The binder covers an exposed strand of FimC, a pilus chaperone from Enterobacterales, along with the loops and neighboring strands around it. Lysines and arginines lie among isoleucines and leucines on this surface, and the 77-residue minibinder pairs its own strands with the target's backbone there. All structures and binding effects described here come from computation, and none is an experimental result.

Target sequence: MRKHRFLSVFSKTCLMMTLLLSARYAGAVVNSTQSRLVFNENSIVETLVLVNSERAPALVQVWSDDNDPLAQPDNLHTPLVVVPPLFKLEPGESRNLRVMLSSRQEIAAGRERVYWLNIYQIPPNTQSDGEKGKKIILPLRIRLKVFVRPAGLKAPDENIGESLIFTLKKGSSTNRSLLITNPTPYNMTLGELRLGGKQLTTMMIAPGASTAVPLSPASASGLLSWSVIDDYGKQIAYTRQL

Starting binder: MKITVTKEGDKEVYYAVFELDPDKPYFAKEIVKFLSSEPQTAKDEKEALEKLRERLKEFFKKYPNKKPEDEEVKKLV

Predicted complex (target, then binder):
């Protein structure tokens, strides 16, 4: 039974491995089902699953920050606690991290708060012998968004992205921009943004905030299309004629 | 993209840290895998940056349909 399944699956497995590489999926060190963590009202623990799909072990260190990518692991400014914060992840190993929310006191009433979880992955040092010069180590640092909702703020529905307000700003002939205003109590992460078929820069817009996207003269009008990334990492698409 | 020079004991090790935002379509993990497939050494930070530039150019020549939208990556290639 193992041999016939292995032989039958071997051909399909090789094809599937090739298709996965061709599909350009994100690596498996970050769990494949989550691009963010969400603490809905009353939630105090969330689970993040990390998987090492590489052929070498990795040293993994995890810490949070409050929009300070230069924050050090030992200088925490957030109510988030990660367990365990440091571990080795062997090839093919999975590790469950517990991300605990210690307090909501710093969370403004009626507004979603965002923090970041840094997942820092150091590959093994395999070149200690006879090398000239210093070794270059190429760590991967994933900055995962963590949303915290205060009591009374429910999860948004699929229509929330229609609440974004888009205003064409016409300054000088060379200073055209698209002003995007988020009137909602949620952080709104754009996955895609196009005006007249031209791709524009995407970003996250904090509750009540506005941001300006520069436009070329050729992108002054047309069909606006955008997507908002939901709690599950899915892009929800919207359009509007400008 | 950021390069940080960090000593490890009596050795100087250059860390070229790749930051990935899971909400962006750019595939930083694939670049790191490519760069790691041929480990590098460097005498100083300037040489480390130049070697990384050469490797990034090689990556985008090998995978031309992975056009970067990140302005920092475009500056490197």

Every mutation is in the binder, and each step is compared with the baseline, the best design up to that point.

## Step 1: F18Q/Q40A

Binder F18, in the second strand, rests against FimC L138, and Q40, in the third, against FimC I136. The pair is predicted to impair binding. Backbone hydrogen bonds survive at both positions and Q18 reaches FimC L140, but both original side-chain contacts disappear. Poorer coverage of these hydrophobic residues is a plausible cause, though neither mutation can be singled out.

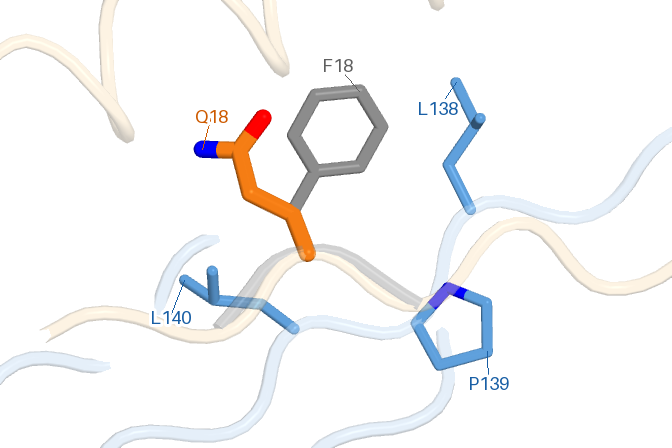
F18Q near FimC L138, P139 and L140, with the old side chain gray, the new one orange and target residues blue. These views use one predicted model apiece and draw its polar contacts as dashes; the text follows the consensus of the predictions, so the two can differ.

## Step 2: E12N/K66F

Binder E12 lies against FimC K134, while K66 has no lasting target contact. Predicted binding is essentially unchanged. The pose shifts: N12 adds backbone pairing with FimC K135, and binder T41 loses its hydrogen bond to FimC K132. Gains and losses may cancel, and the baseline stays.

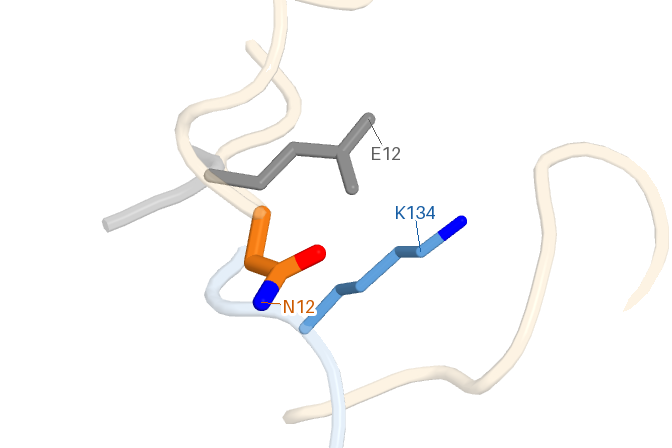
E12N beside FimC K134.

## Step 3: V17L/D23N

Binder V17 sits against FimC Y120, P139 and R141. Binder D23 forms salt bridges with the target's R36 and K145 and touches its T189 and I229. This variant is predicted to bind much more weakly. No reliable pose emerges, so there are no new contacts to inspect. Removing the charge that serves those bridges could be responsible, as could crowding by leucine.

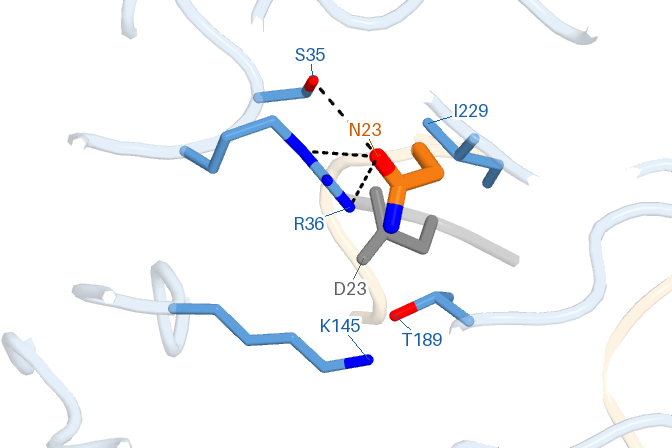
D23N among FimC S35, R36, K145, T189 and I229.

## Step 4: P22W

Binder P22, in the loop after the second strand, nestles against FimC S35, I142 and L144. The predicted effect is negative. Tryptophan keeps those neighbors, reaches FimC N31 and adds hydrogen bonds to the backbone of FimC Q34 and R143, but binder D21 loses its salt bridge to FimC K145. Replacing a compact, rigid proline may disturb the loop more than the extra contacts repay.

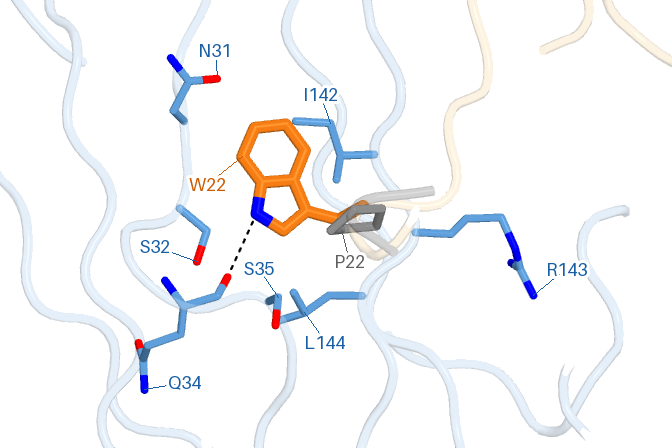
P22W with FimC N31, Q34, S35, I142, R143 and L144.

## Step 5: Q40M

Binder Q40 pairs with the backbone of FimC I136 and leans on its side chain. Methionine here is computed to be favorable, and Q40M enters the baseline. It preserves both interactions and, in this model, also reaches FimC L138. A flexible nonpolar chain probably suits these aliphatic neighbors better than an amide does.

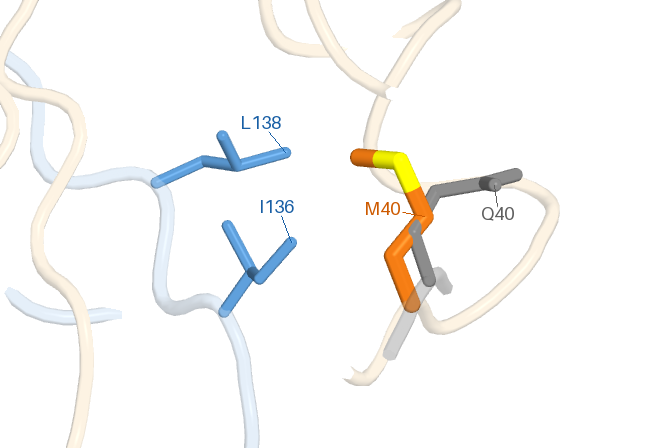
Q40M next to FimC I136 and L138.

## Step 6: Y15R

Binder Y15 lies across FimC I137 and P139. The mutation is predicted to be harmless but no improvement, so tyrosine stays. Arginine keeps the P139 contact and exchanges I137 for a hydrogen bond to FimC Y120, apparently an even trade.

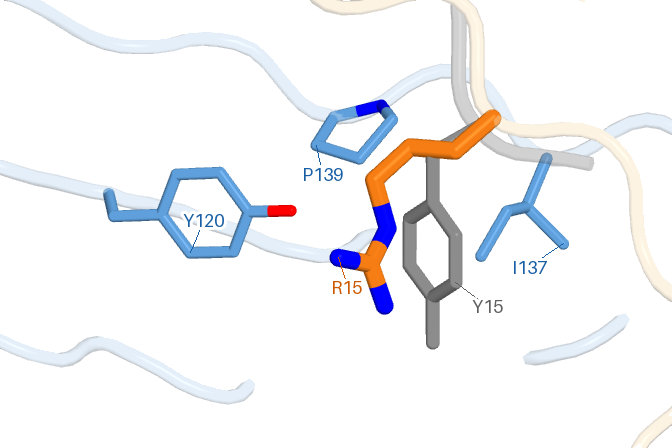
Y15R near FimC Y120, I137 and P139.

## Step 7: K29L

Binder K29, in the first helix, touches FimC V29 and hydrogen-bonds to FimC N31. The predicted effect is neutral, and the baseline holds. Leucine gives up both partners and meets FimC A28 instead, suggesting that the lysine's hydrogen bond is dispensable.

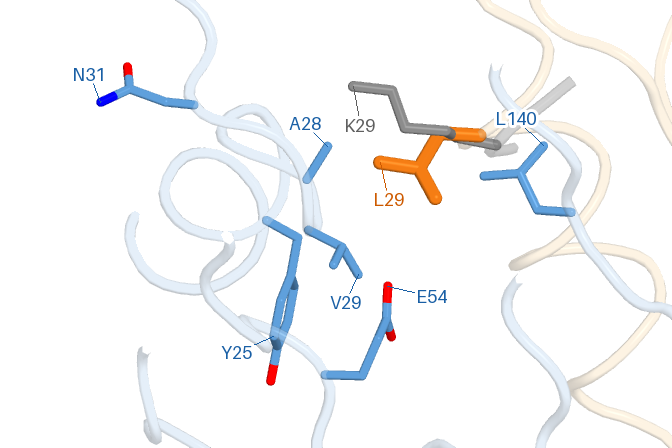
K29L with FimC A28, V29 and N31 among its surroundings.

## Step 8: Y14F/L20G

Binder Y14 rests on FimC K134 and I136, and binder L20 on FimC I142. Both also take part in the strand pairing. The double mutant is predicted to bind more tightly and becomes the baseline.

F14 retains the tyrosine's contacts, so the hydroxyl seems unnecessary. G20 loses the I142 contact but keeps its backbone bonds to FimC R141 and R143, while binder V32 now meets FimC L140. Removing bulk may let the binder settle differently, though the credit belongs to the pair.

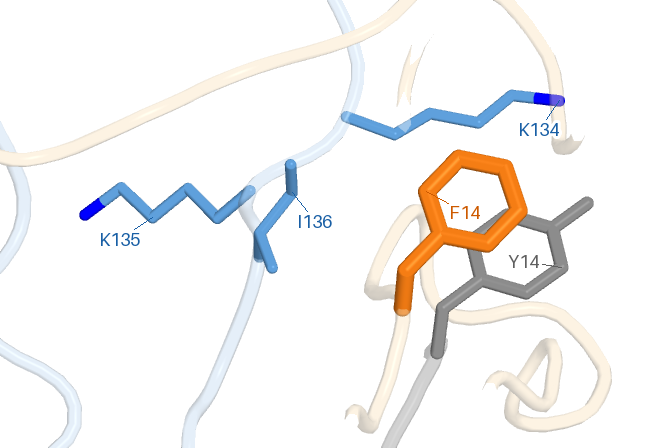
Y14F beside FimC K134, K135 and I136.

## Step 9: F14Q

The ring of binder F14 covers FimC K134 and I136. Glutamine is predicted to be very harmful. Backbone bonds to FimC K135 and I137 persist, but the I136 contact goes, as does the distant bridge from binder D21 to FimC K145. Since both tyrosine and phenylalanine reach I136, covering that isoleucine is probably this side chain's main job.

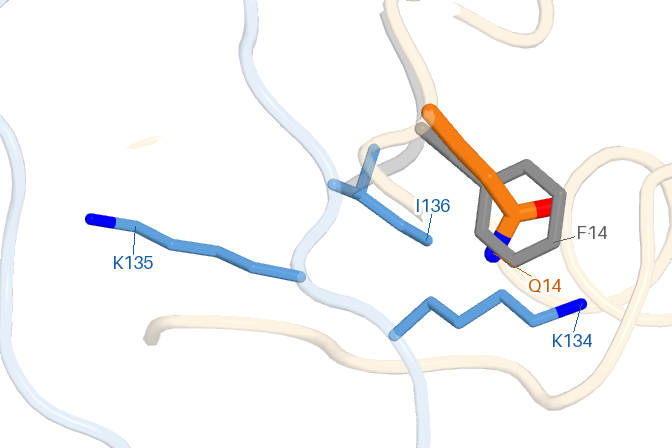
F14Q against FimC K134, K135 and I136.

## Step 10: V5L/T6K

Neither V5 nor T6, in the binder's first strand, touches the target consistently. Together the mutations are predicted to improve binding, and both are carried forward. L5 reaches FimC K134, K6 makes no stable contact, and binder Y15 picks up FimC I122. Leucine against the lysine's hydrocarbon stem is a reasonable explanation, but an indirect contribution from K6 cannot be excluded.

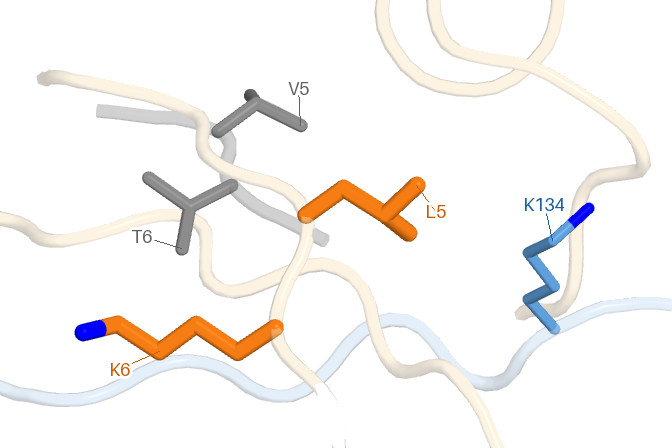
V5L/T6K near FimC K134, with the old binder laid onto the new pose.

## Step 11: G20L/P25N

Binder G20 meets FimC R141 and R143 through its backbone alone, and P25 has no regular target partner. The combination is computed to be unfavorable. Leucine regains FimC I142, N25 stays uninvolved, and binder E12 gains a salt bridge to FimC K134. However, binder L5 leaves that lysine and binder K29 leaves FimC L140, so added bulk may be displacing other contacts.

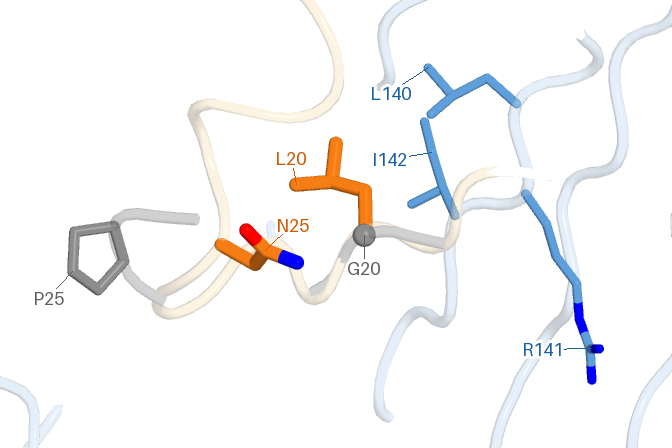
G20L/P25N with FimC L140, R141 and I142.

## Step 12: P25N

Here only binder P25, the loop residue without a target partner, changes. Predicted binding stays about level, and proline is retained. Asparagine makes no lasting contact either. This points to G20L, alone or in combination, as the source of the previous loss.

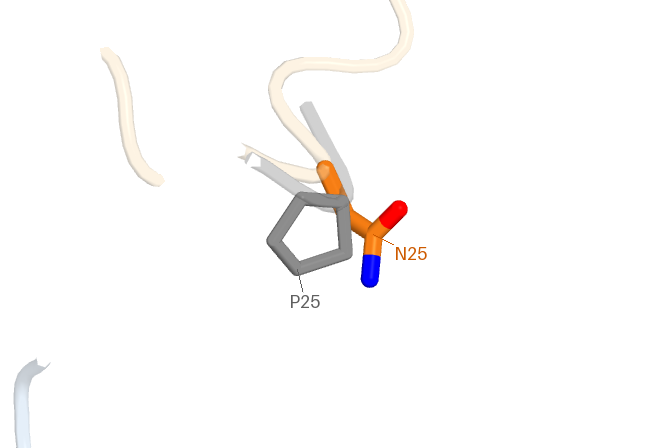
P25N, with no target residue close enough to be drawn.

## Step 13: G20L/A28I

Binder G20 offers only backbone bonds, and binder A28 just grazes FimC L140. The pair is predicted to be harmless, without displacing the baseline. L20 again meets FimC I142, I28 still only brushes L140, and the losses at binder L5 and K29 recur. Binder E19 now forms a salt bridge with FimC R143, which might compensate. Any cost of leucine at position 20 seems to depend on context.

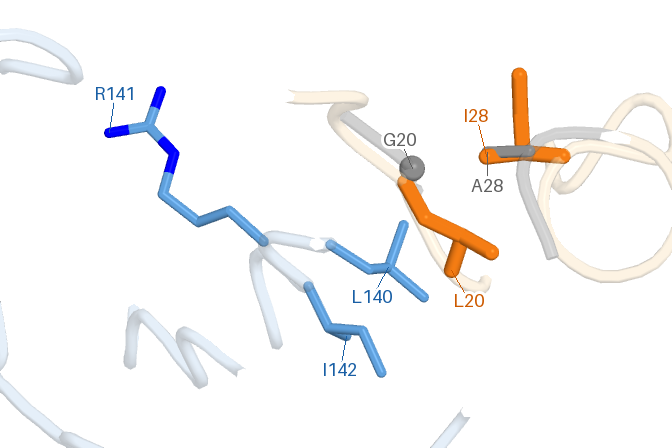
G20L/A28I near FimC L140, R141 and I142.

## Step 14: L5W/D21T

Binder L5 touches FimC K134, and binder D21 forms a salt bridge with FimC K145. The variant is predicted to bind more weakly. W5 still meets K134, while T21 trades the bridge for a hydrogen bond to the backbone of FimC R143. Binder V13, Y15 and A42 lose contact with FimC I137, I122 and I136, respectively. Either the missing charge or the bulky ring could be responsible.

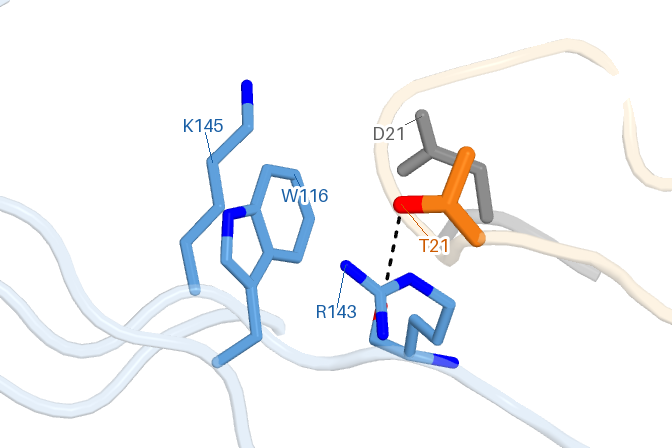
D21T with FimC W116, R143 and K145.

## Step 15: F14E

Binder F14 sits on FimC K134 and I136 and pairs with the backbone of FimC K135 and I137. The predicted effect is strongly negative. The pose shifts, and E14 abandons all those partners for FimC Y120 and P139. Despite the nearby lysines, a carboxylate appears to be a poor substitute for a ring over I136, consistent with the glutamine result.

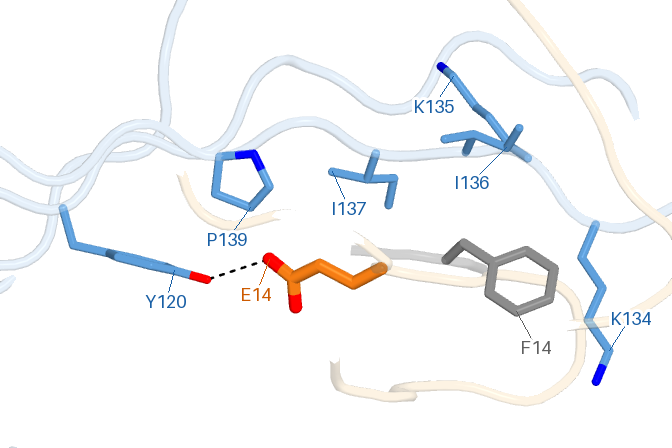
F14E with FimC Y120, K134, K135, I136, I137 and P139.

## Step 16: D23Q/M40L

Binder D23 bridges FimC R36 and K145, while binder M40 lies against FimC I136. These mutations are predicted to impair binding. L40 keeps the I136 interactions, but Q23 loses both salt bridges and hydrogen-bonds to FimC S35 instead. Binder D21 also lets go of K145, and binder G20 of FimC R143. The lost charge is the likelier cause, although M40L is never tested alone.

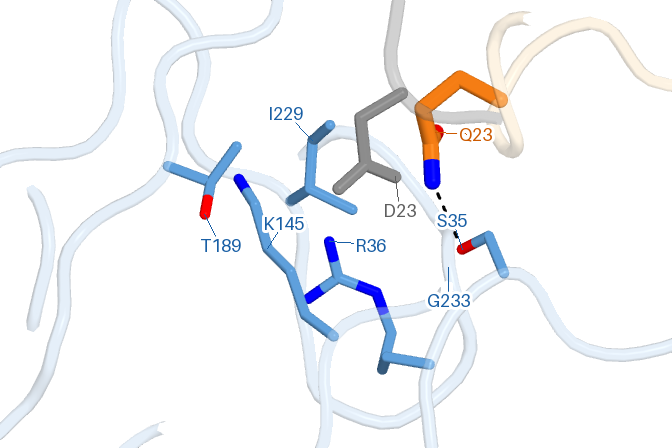
D23Q among FimC S35, R36, K145, T189 and I229.

## What the predictions favor

The best design is the one from step 10, carrying V5L/T6K/Y14F/L20G/Q40M. It is predicted to bind much more tightly than the start, with a confidently modelled interface.

Final binder: MKITLKKEGDKEVFYAVFEGDPDKPYFAKEIVKFLSSEPMTAKDEKEALEKLRERLKEFFKKYPNKKPEDEEVKKLV

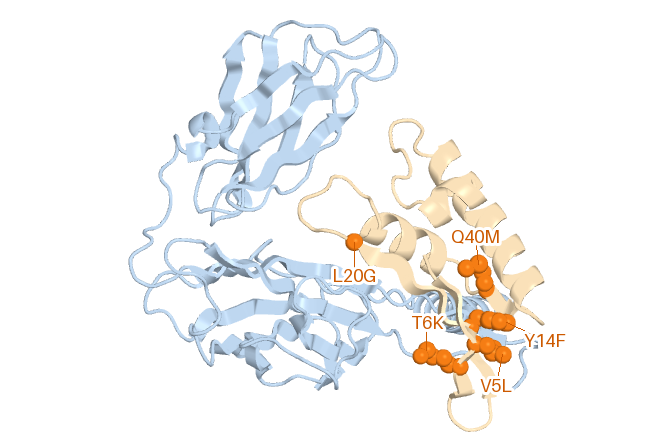
The final complex, with FimC pale blue, the binder pale orange and side chains that differ from the start as orange spheres.

The predictions favor continuous backbone pairing of binder positions 14 to 20 with FimC K135 to R143, supported by binder positions 40 and 42. Around FimC I136 they favor nonpolar side chains: an aromatic ring at binder position 14, the clearest requirement, and methionine at 40. Leucine at 5 and glycine at 20 belong to the best design, though each arrives with a second mutation.

In the following binder loop, the models favor proline at 22 and aspartates at 21 and 23, facing FimC K145 and R36. Every variant removing either acid fares worse, although each also carries another change. Binder positions 15, 25 and 29 tolerate the substitutions tried.

The changes to avoid are glutamine or glutamate at 14, tryptophan at 22 and, probably, neutralizing the acidic loop. Extra contacts at a mutated position do not ensure a predicted gain when interactions elsewhere are lost.